Designing a minibinder against Corynebacterium acyl carrier protein

The target is the acyl carrier protein of Corynebacterium.

Target sequence: MASLQDQLLKLQSDQPSSNSQEEATAFSRVCAVLKRVGLDPEEITPDTVLEDAGVDSLDRIEITVRLEQESGIELHDADVFPARTVHDLMQLIDQ

Starting binder sequence: SRELVERLKRVYVDFAPVYVNFVDGESLDESIDALKRIVKENNIPVVRIAADKIIKIMREGPNDREKAKKKIRKVLKEFELTIDELAQ

The predicted pose of the binder on its target:
């Protein structure tokens, strides 16, 4: 199965929309933040499980701060701590 | 007490924007002032000890902030362990 990133690119080429651009932008922003906590953005997909990738509690707090800075959307640790996957983080900052 | 543990958990969260901003280039004086505000607001010996360790790290390494971040993360993980021990 192609990665969700590949699926998003296919969707954009077939019928591009503002939702597809916002999802691609959100994914790029989340990947940039995850890179700062030590993840390899080339290994990340929206389906990536944060705990399995080595994201600990301190990382999640840093992710909250950096996602808020990146997106301009006010975030709280209570929003980020329940996130299981990269897609869950994308949804927090998807306008 | 449970109130102390919950306050320390909040302090743990509050330390994060300080070290993120420091790593990203915020001035040393602003970073130290932010830590001192956390200490003043929470006037707890374990908070003061952690903040003093972080301040020392910041003063020793303003030119290699990613290295300072690794040292600060170690201090923060020790602080988290202290919270966990108090919660037992």
């Amino acid at each position: 199965m192609a990665s969700l990133q590949d699926q998003l690119l296919k969707l954009q080429s077939d019928q591009p929309s503002s939702n597809s651009q916002e999802e691609a932008t959100a994914f790029s922003r989340v990947c940039a933040v995850l890179k700062r906590v030590g993840l390899d953005p080339e290994e990340i997909t929206p389906d990536t499980v944060l705990e399995d990738a080595g994201v600990d509690s301190l990382d999640r707090i840093e992710i909250t701060v950096r996602l808020e800075q990146e997106s301009g959307i006010e975030l709280h640790d209570a929003d980020v701590f329940p996130a299981r996957t990269v897609h869950d983080l994308m949804q927090l900052i998807d306008q | 007490s449970r109130e102390l543990v919950e306050r320390l958990k909040r302090v743990y969260v509050d330390f994060a924007p300080v070290y993120v901003n420091f790593v990203d280039g915020e001035s040393l004086d602003e970073s130290i002032d932010a830590l001192k505000r956390i200490v003043k607001e929470n006037n707890i010996p374990v908070v003061r000890i952690a903040a003093d360790k972080i301040i020392k790290i910041m003063r020793e390494g303003p030119n290699d902030r990613e290295k300072a971040k690794k040292k600060i993360r170690k201090v923060l993980k020790e602080f988290e362990l202290t919270i966990d021990e108090l919660a037992q």

Every structure and binding outcome described here is a computational prediction, not a measurement.

1. The first design makes two replacements in helix 4 of the binder, R73K and E80Y. R73 forms salt bridges with target D56, D59 and E62 and rests against L58, while E80 hydrogen-bonds to target S57. Swapping in the pair is predicted to leave an about equally good binder. K73 keeps only the contacts with target L58 and D59, and Y80 finds no lasting partner. The lost polar contacts may add little net stability, although neither replacement is tested alone. The starting sequence remains the working design, the best so far and the basis for the next comparison.

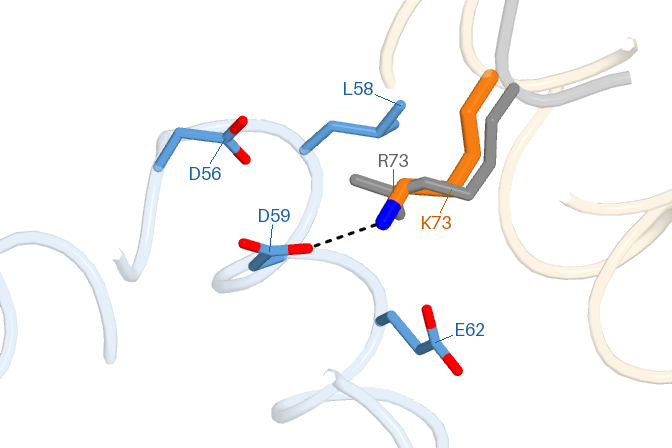
R73K is shown near target D56, L58, D59 and E62, with the old side chain gray, the new one orange and target residues blue. Each close-up shows one of several predicted models, with close polar atoms joined by dashes; the description keeps to bonds found in a majority of the models.

2. Y12L replaces a tyrosine in binder helix 1 that lies against target L58 and I61. In the prediction, this binder outperforms the working design by a wide margin. L12 touches the same residues, while binder R73 loses its salt bridge to target E62. The contacts alone do not explain the gain, but leucine plausibly fits this aliphatic patch better than a bulky ring with a polar hydroxyl. Y12L is carried forward into the working design.

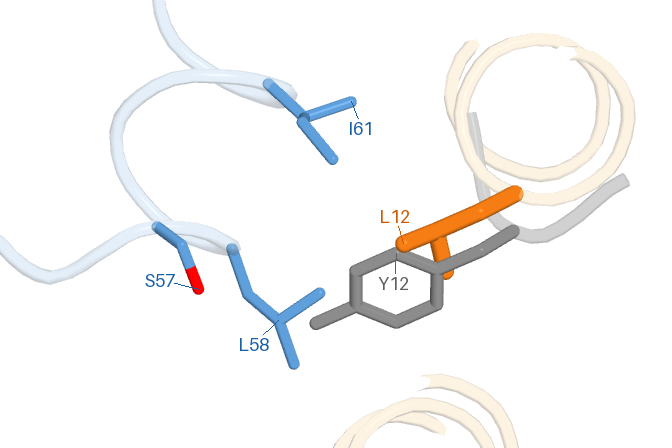
Y12L is shown with target S57, L58 and I61.

3. V13Y and N21D come together in helix 1, where V13 touches target D77 and N21 hydrogen-bonds to target Q69. The variant shows reduced predicted binding. Y13 reaches target I61 and T64 as well as D77, but D21 only grazes Q69. Elsewhere, binder E66 loses its salt bridge to target R36, and binder K69 is no longer near the like charge of target R66. The lost polar bonds may outweigh the added packing, though the cost cannot be assigned to either replacement. Neither is kept.

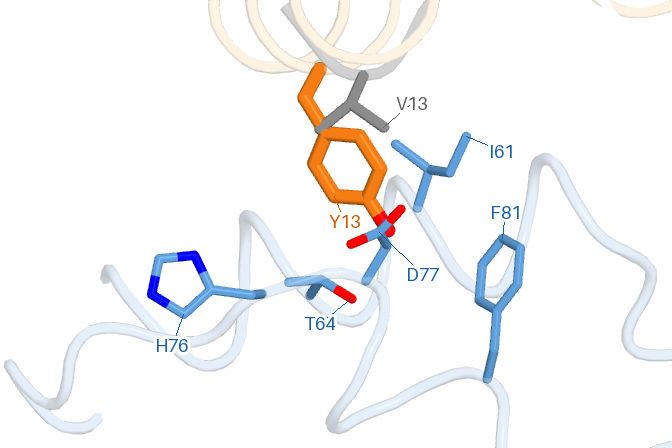
V13Y is shown with target I61, T64, H76, D77 and F81.

4. A16K changes a helix 1 alanine that lightly brushes target I61 and V65. Swapping in lysine is expected to leave a much weaker binder. K16 lies against target L58 and I61 and donates a hydrogen bond to the L58 backbone. Added contacts need not be favorable overall: a charged group must shed water to enter a largely nonpolar site, and a backbone hydrogen bond probably cannot repay that cost. The working design is unchanged.

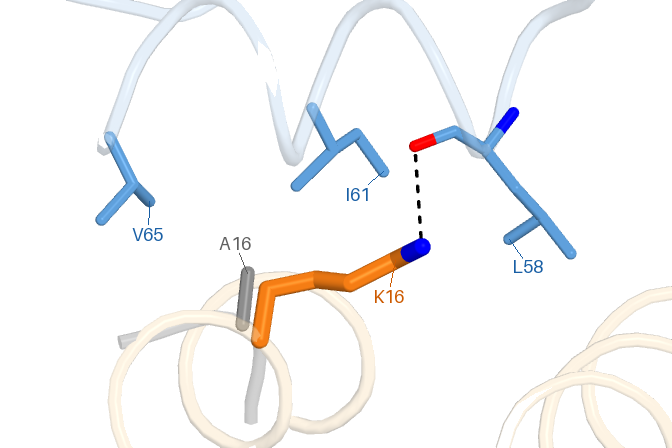
A16K is shown with target L58, I61 and V65.

5. V20F replaces the helix 1 valine that nestles among target E62, V65 and R66. As modelled, the binder falls far short of the working design. F20 touches the same residues, but binder N21 loses its hydrogen bond to target Q69, binder E66 loses its bridge to target R36, and binder K69 parts from target R66. These scattered changes suggest that the ring is too large and shifts how the proteins meet. V20 stays.

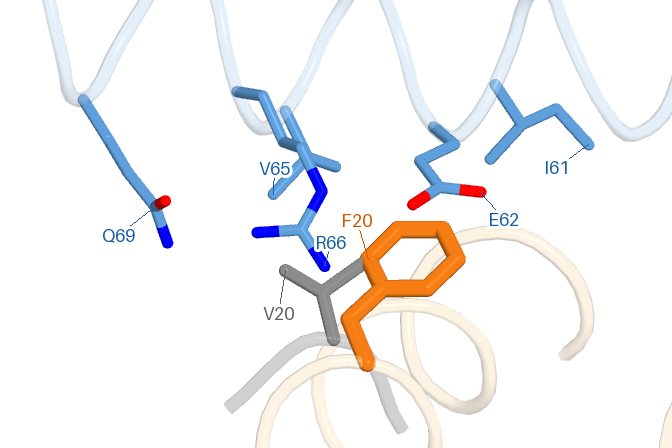
V20F is shown with target I61, E62, V65, R66 and Q69.

6. K77H alters a helix 4 lysine that leans on target L58 in the working design. The variant shows essentially unchanged predicted binding. H77 also contacts L58, while binder R73 ceases to do so. A histidine ring can apparently stand in for the hydrocarbon portion of lysine here, but it brings no advantage and is not carried forward.

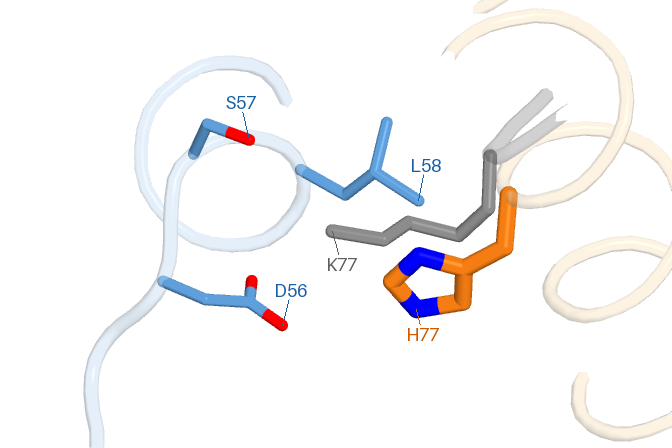
K77H is shown with target D56, S57 and L58.

7. D24V replaces a helix 1 aspartate that forms salt bridges with target R36 and R66. Swapping in valine is predicted to leave a far weaker binder. The complex can no longer be modelled reliably, so no new contacts can be described. A likely explanation is that the neighboring target arginines need a negative partner, which a nonpolar side chain cannot supply. The working design keeps D24.

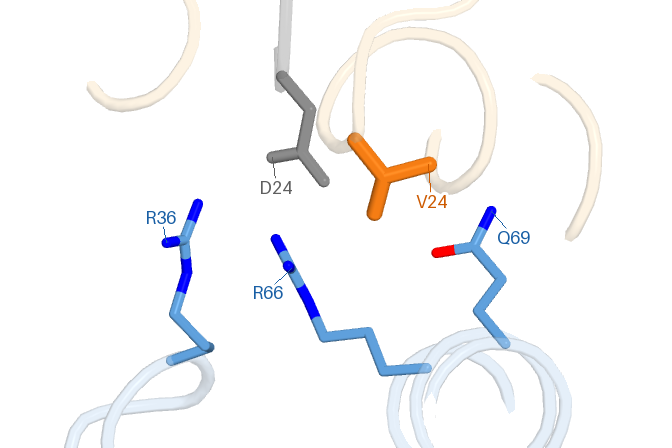
D24V is shown with target R36, R66 and Q69.

8. P17F changes the helix 1 proline that sits against target V65. By computation, this binder greatly underperforms the working design. F17 still touches V65, so the contacts give no clear reason. The ring may be too bulky for this close approach, or proline may shape the helix in a way that positions its neighbors. P17 is retained.

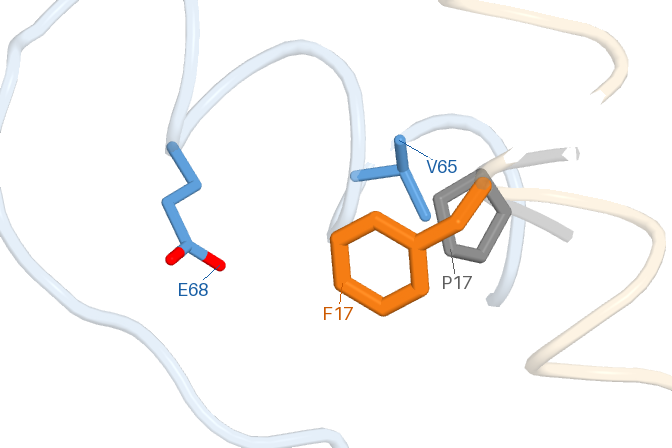
P17F is shown with target V65 and E68.

9. L12A returns to the binder leucine that contacts target L58 and I61. The variant shows reduced predicted binding. A12 makes no persistent contact with the target, and a new contact between binder E80 and target L58 does not make up the difference. Alanine seems too short to reach the hydrophobic patch. With the tyrosine comparison, this points to a medium-sized aliphatic side chain at position 12, and leucine stays.

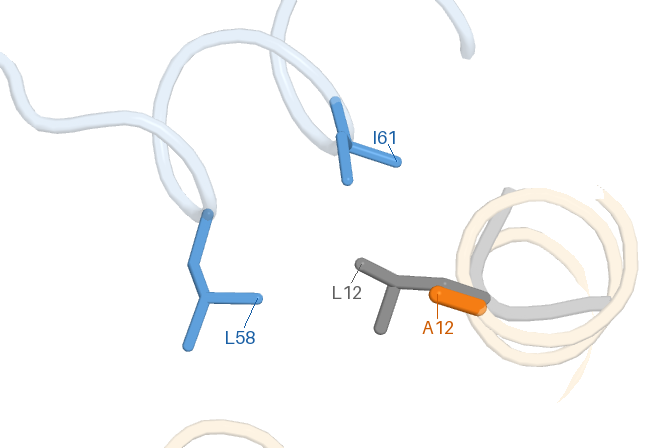
L12A is shown with target L58 and I61.

10. V20Y puts tyrosine in place of the binder valine touching target E62, V65 and R66. Swapping it in is expected to weaken binding greatly. Y20 hydrogen-bonds to the backbone of target L58 and E62 and still lies against E62 and V65, but no longer against R66. Binder E66 also loses its bridge to target R36. As with phenylalanine, excess bulk is the likely problem, and the new hydrogen bonds do not offset it. The replacement is dropped.

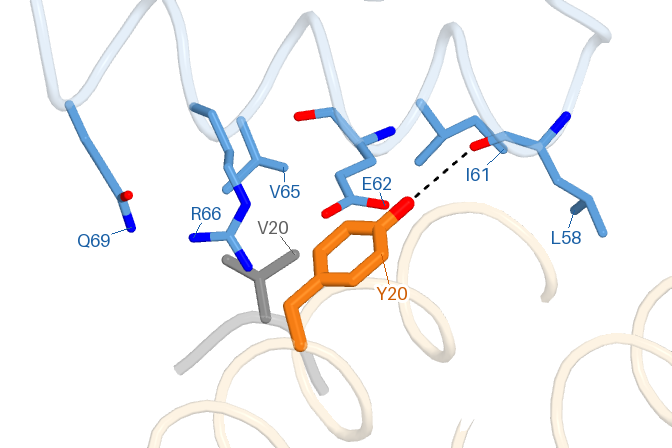
V20Y is shown with target L58, I61, E62, V65, R66 and Q69.

11. L76I exchanges a helix 4 leucine, which rests on target L58, for its isomer. In the prediction, the binder underperforms the working design. I76 also rests on L58, so the contacts leave the difference unexplained. Isoleucine branches closer to the backbone and favors helices somewhat less, and either property could matter even with size unchanged. L76 stays.

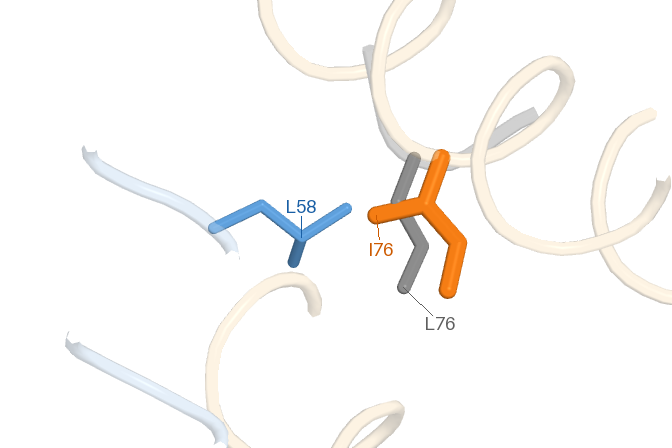
L76I is shown with target L58.

12. V20Q introduces a flexible, polar side chain where the binder valine meets target E62, V65 and R66. The variant shows sharply reduced predicted binding. No dependable arrangement of the complex emerges, which leaves the contacts of Q20 unknown. Although glutamine could in principle hydrogen-bond to the charged neighbors, the site appears to prefer a compact nonpolar group against V65 and the hydrocarbon parts of E62 and R66. Valine is retained.

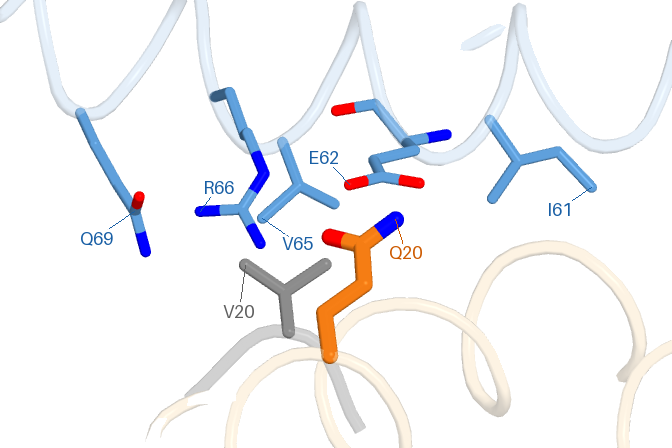
V20Q is shown with target I61, E62, V65, R66 and Q69.

13. E66D shortens a helix 4 glutamate that forms a salt bridge with target R36. Swapping in aspartate is predicted to leave an about equally good binder. D66 has no lasting target contact, so the bridge seems dispensable, perhaps because binder D24 also pairs with R36. Its loss in earlier designs may therefore have been a sign of a disturbed interface more than a cause. The working design keeps E66.

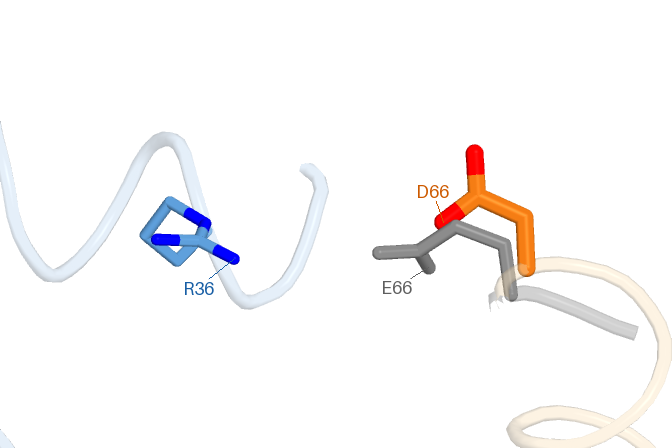
E66D is shown with target R36.

14. Y19M replaces a helix 1 tyrosine that only skims target L58 and E62 in the working design. As modelled, this binder outperforms the working design. M19 makes just a glancing contact with E62, so new contacts do not account for the gain. Methionine is flexible and favors helices, and it may let neighboring residues settle more comfortably. Y19M joins Y12L in the working design.

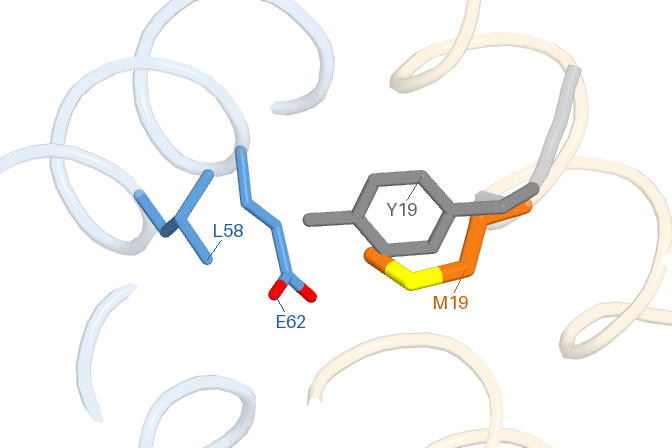
Y19M is shown with target L58 and E62.

15. P17A puts alanine in place of the binder proline next to target V65. The variant shows reduced predicted binding. A17 preserves the V65 contact, again leaving no obvious cause. Since both a small and a large replacement fall short, bulk cannot be the whole explanation, and proline's compact ring or its effect on the backbone probably matters. P17 stays.

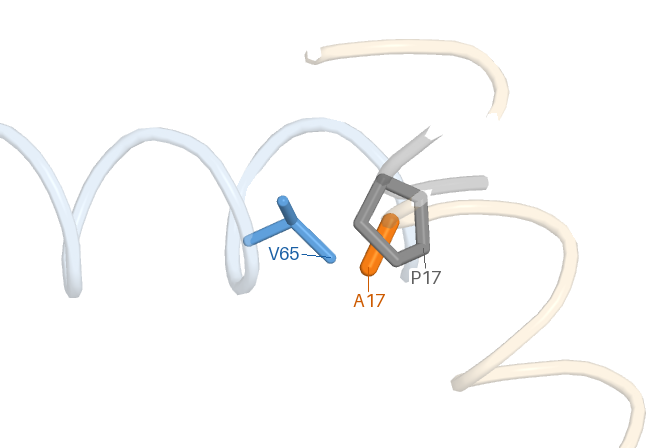
P17A is shown with target V65.

16. V20H places histidine at the binder position that contacts target E62, V65 and R66. Swapping it in is expected to leave a much weaker binder. H20 holds on to E62 alone. Binder N21 loses its hydrogen bond to target Q69, and target R36 loses both its salt bridge with binder E66 and its backbone hydrogen bond with binder K69. Phenylalanine, tyrosine, glutamine and histidine differ in polarity but are all larger than valine, so limited room is the simplest shared explanation. V20 is kept.

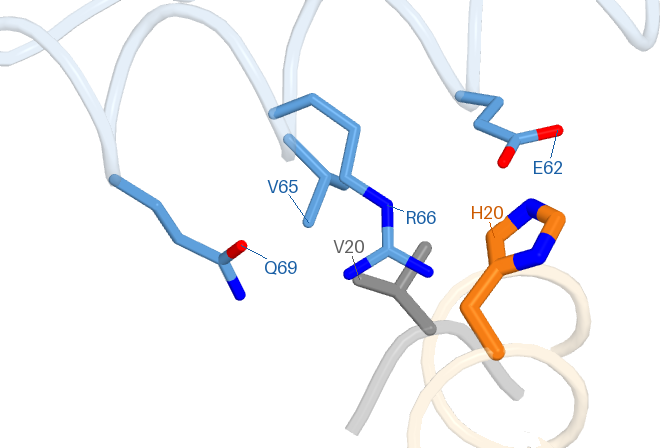
V20H is shown with target E62, V65, R66 and Q69.

17. E60N removes a negative charge from binder helix 3, at a residue with no persistent target contact. The variant shows about the same predicted binding. N60 does not engage the target either, which suggests that this position lies too far from the interface for the change to matter. The working design stays as it is.

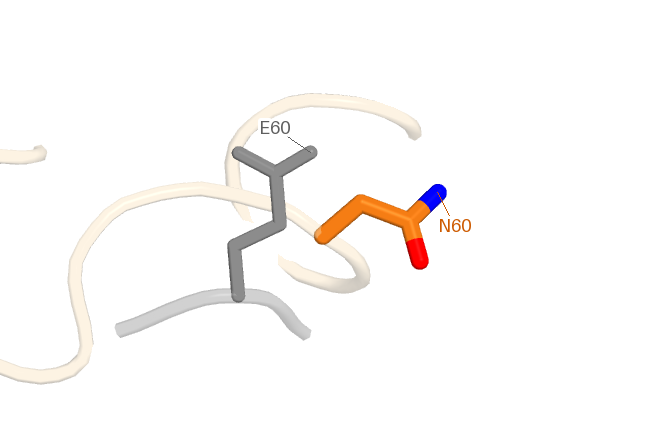
E60N is shown with no target residue near enough to draw.

18. A16V in helix 1 is paired with D52N in helix 3. A16 only brushes target I61 and V65, and D52 has no regular partner on the target. In the prediction, this binder outperforms the working design. V16 fits against target I61 and E62, while N52 remains uninvolved. Valine plausibly fills a small gap without the charge that lysine brought, but neither replacement is tested alone, so the gain belongs to the pair. Both are carried forward.

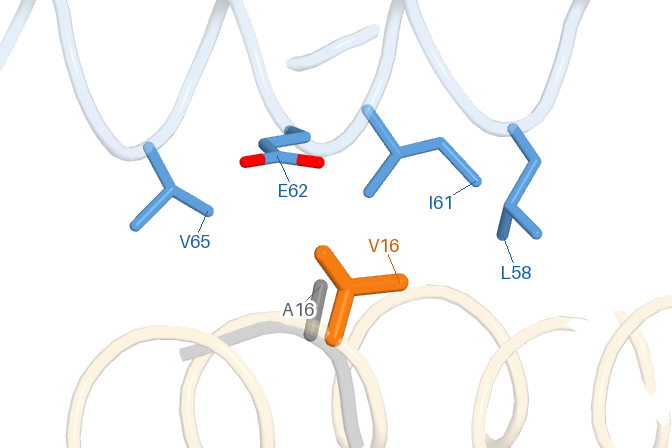
A16V is shown with target L58, I61, E62 and V65.

Design 18 is the best overall, carrying Y12L, A16V, Y19M and D52N. It is predicted to bind far better than the starting design, and its interface is modelled with confidence.

Final binder sequence: SRELVERLKRVLVDFVPVMVNFVDGESLDESIDALKRIVKENNIPVVRIAANKIIKIMREGPNDREKAKKKIRKVLKEFELTIDELAQ

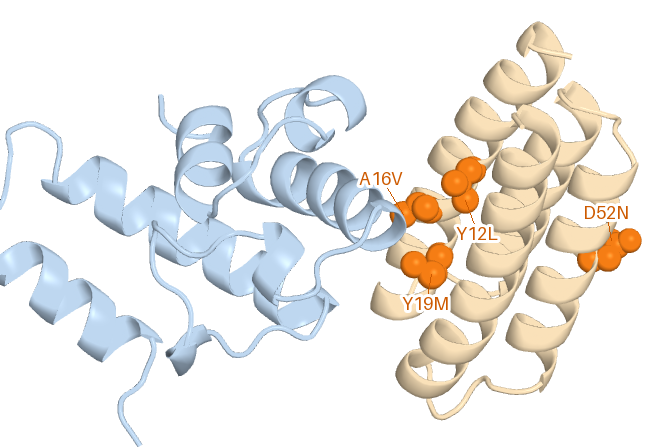
The whole final complex is shown with the target pale blue, the binder pale orange and the side chains that differ from the start as orange spheres.

For this target, the predictions favor closely fitted nonpolar side chains along the helix bearing L58, I61 and V65. On binder helix 1, that means leucine at 12, proline at 17 and valine at 20, with valine at 13 and 16 supported only by paired replacements. Methionine is preferred to tyrosine at the marginal position 19. On helix 4, leucine at 76 suits target L58 better than isoleucine does.

Around this core, the predictions favor complementary polar groups, above all aspartate at binder position 24 facing target R36 and R66. The hydrogen bond from binder N21 to target Q69 may also help. In the final model, binder K69, R73 and K77 meet the target's acidic D56, D59 and E62, while binder E66 and E80 reach target R36 and S57. K69 is untested, but the other four positions tolerate the replacements tried.

The predictions disfavor larger side chains at binder position 20, lysine at 16, tyrosine or alanine at 12, and giving up P17 or D24. Where the two proteins meet closely, size and shape appear to count for more than extra contacts.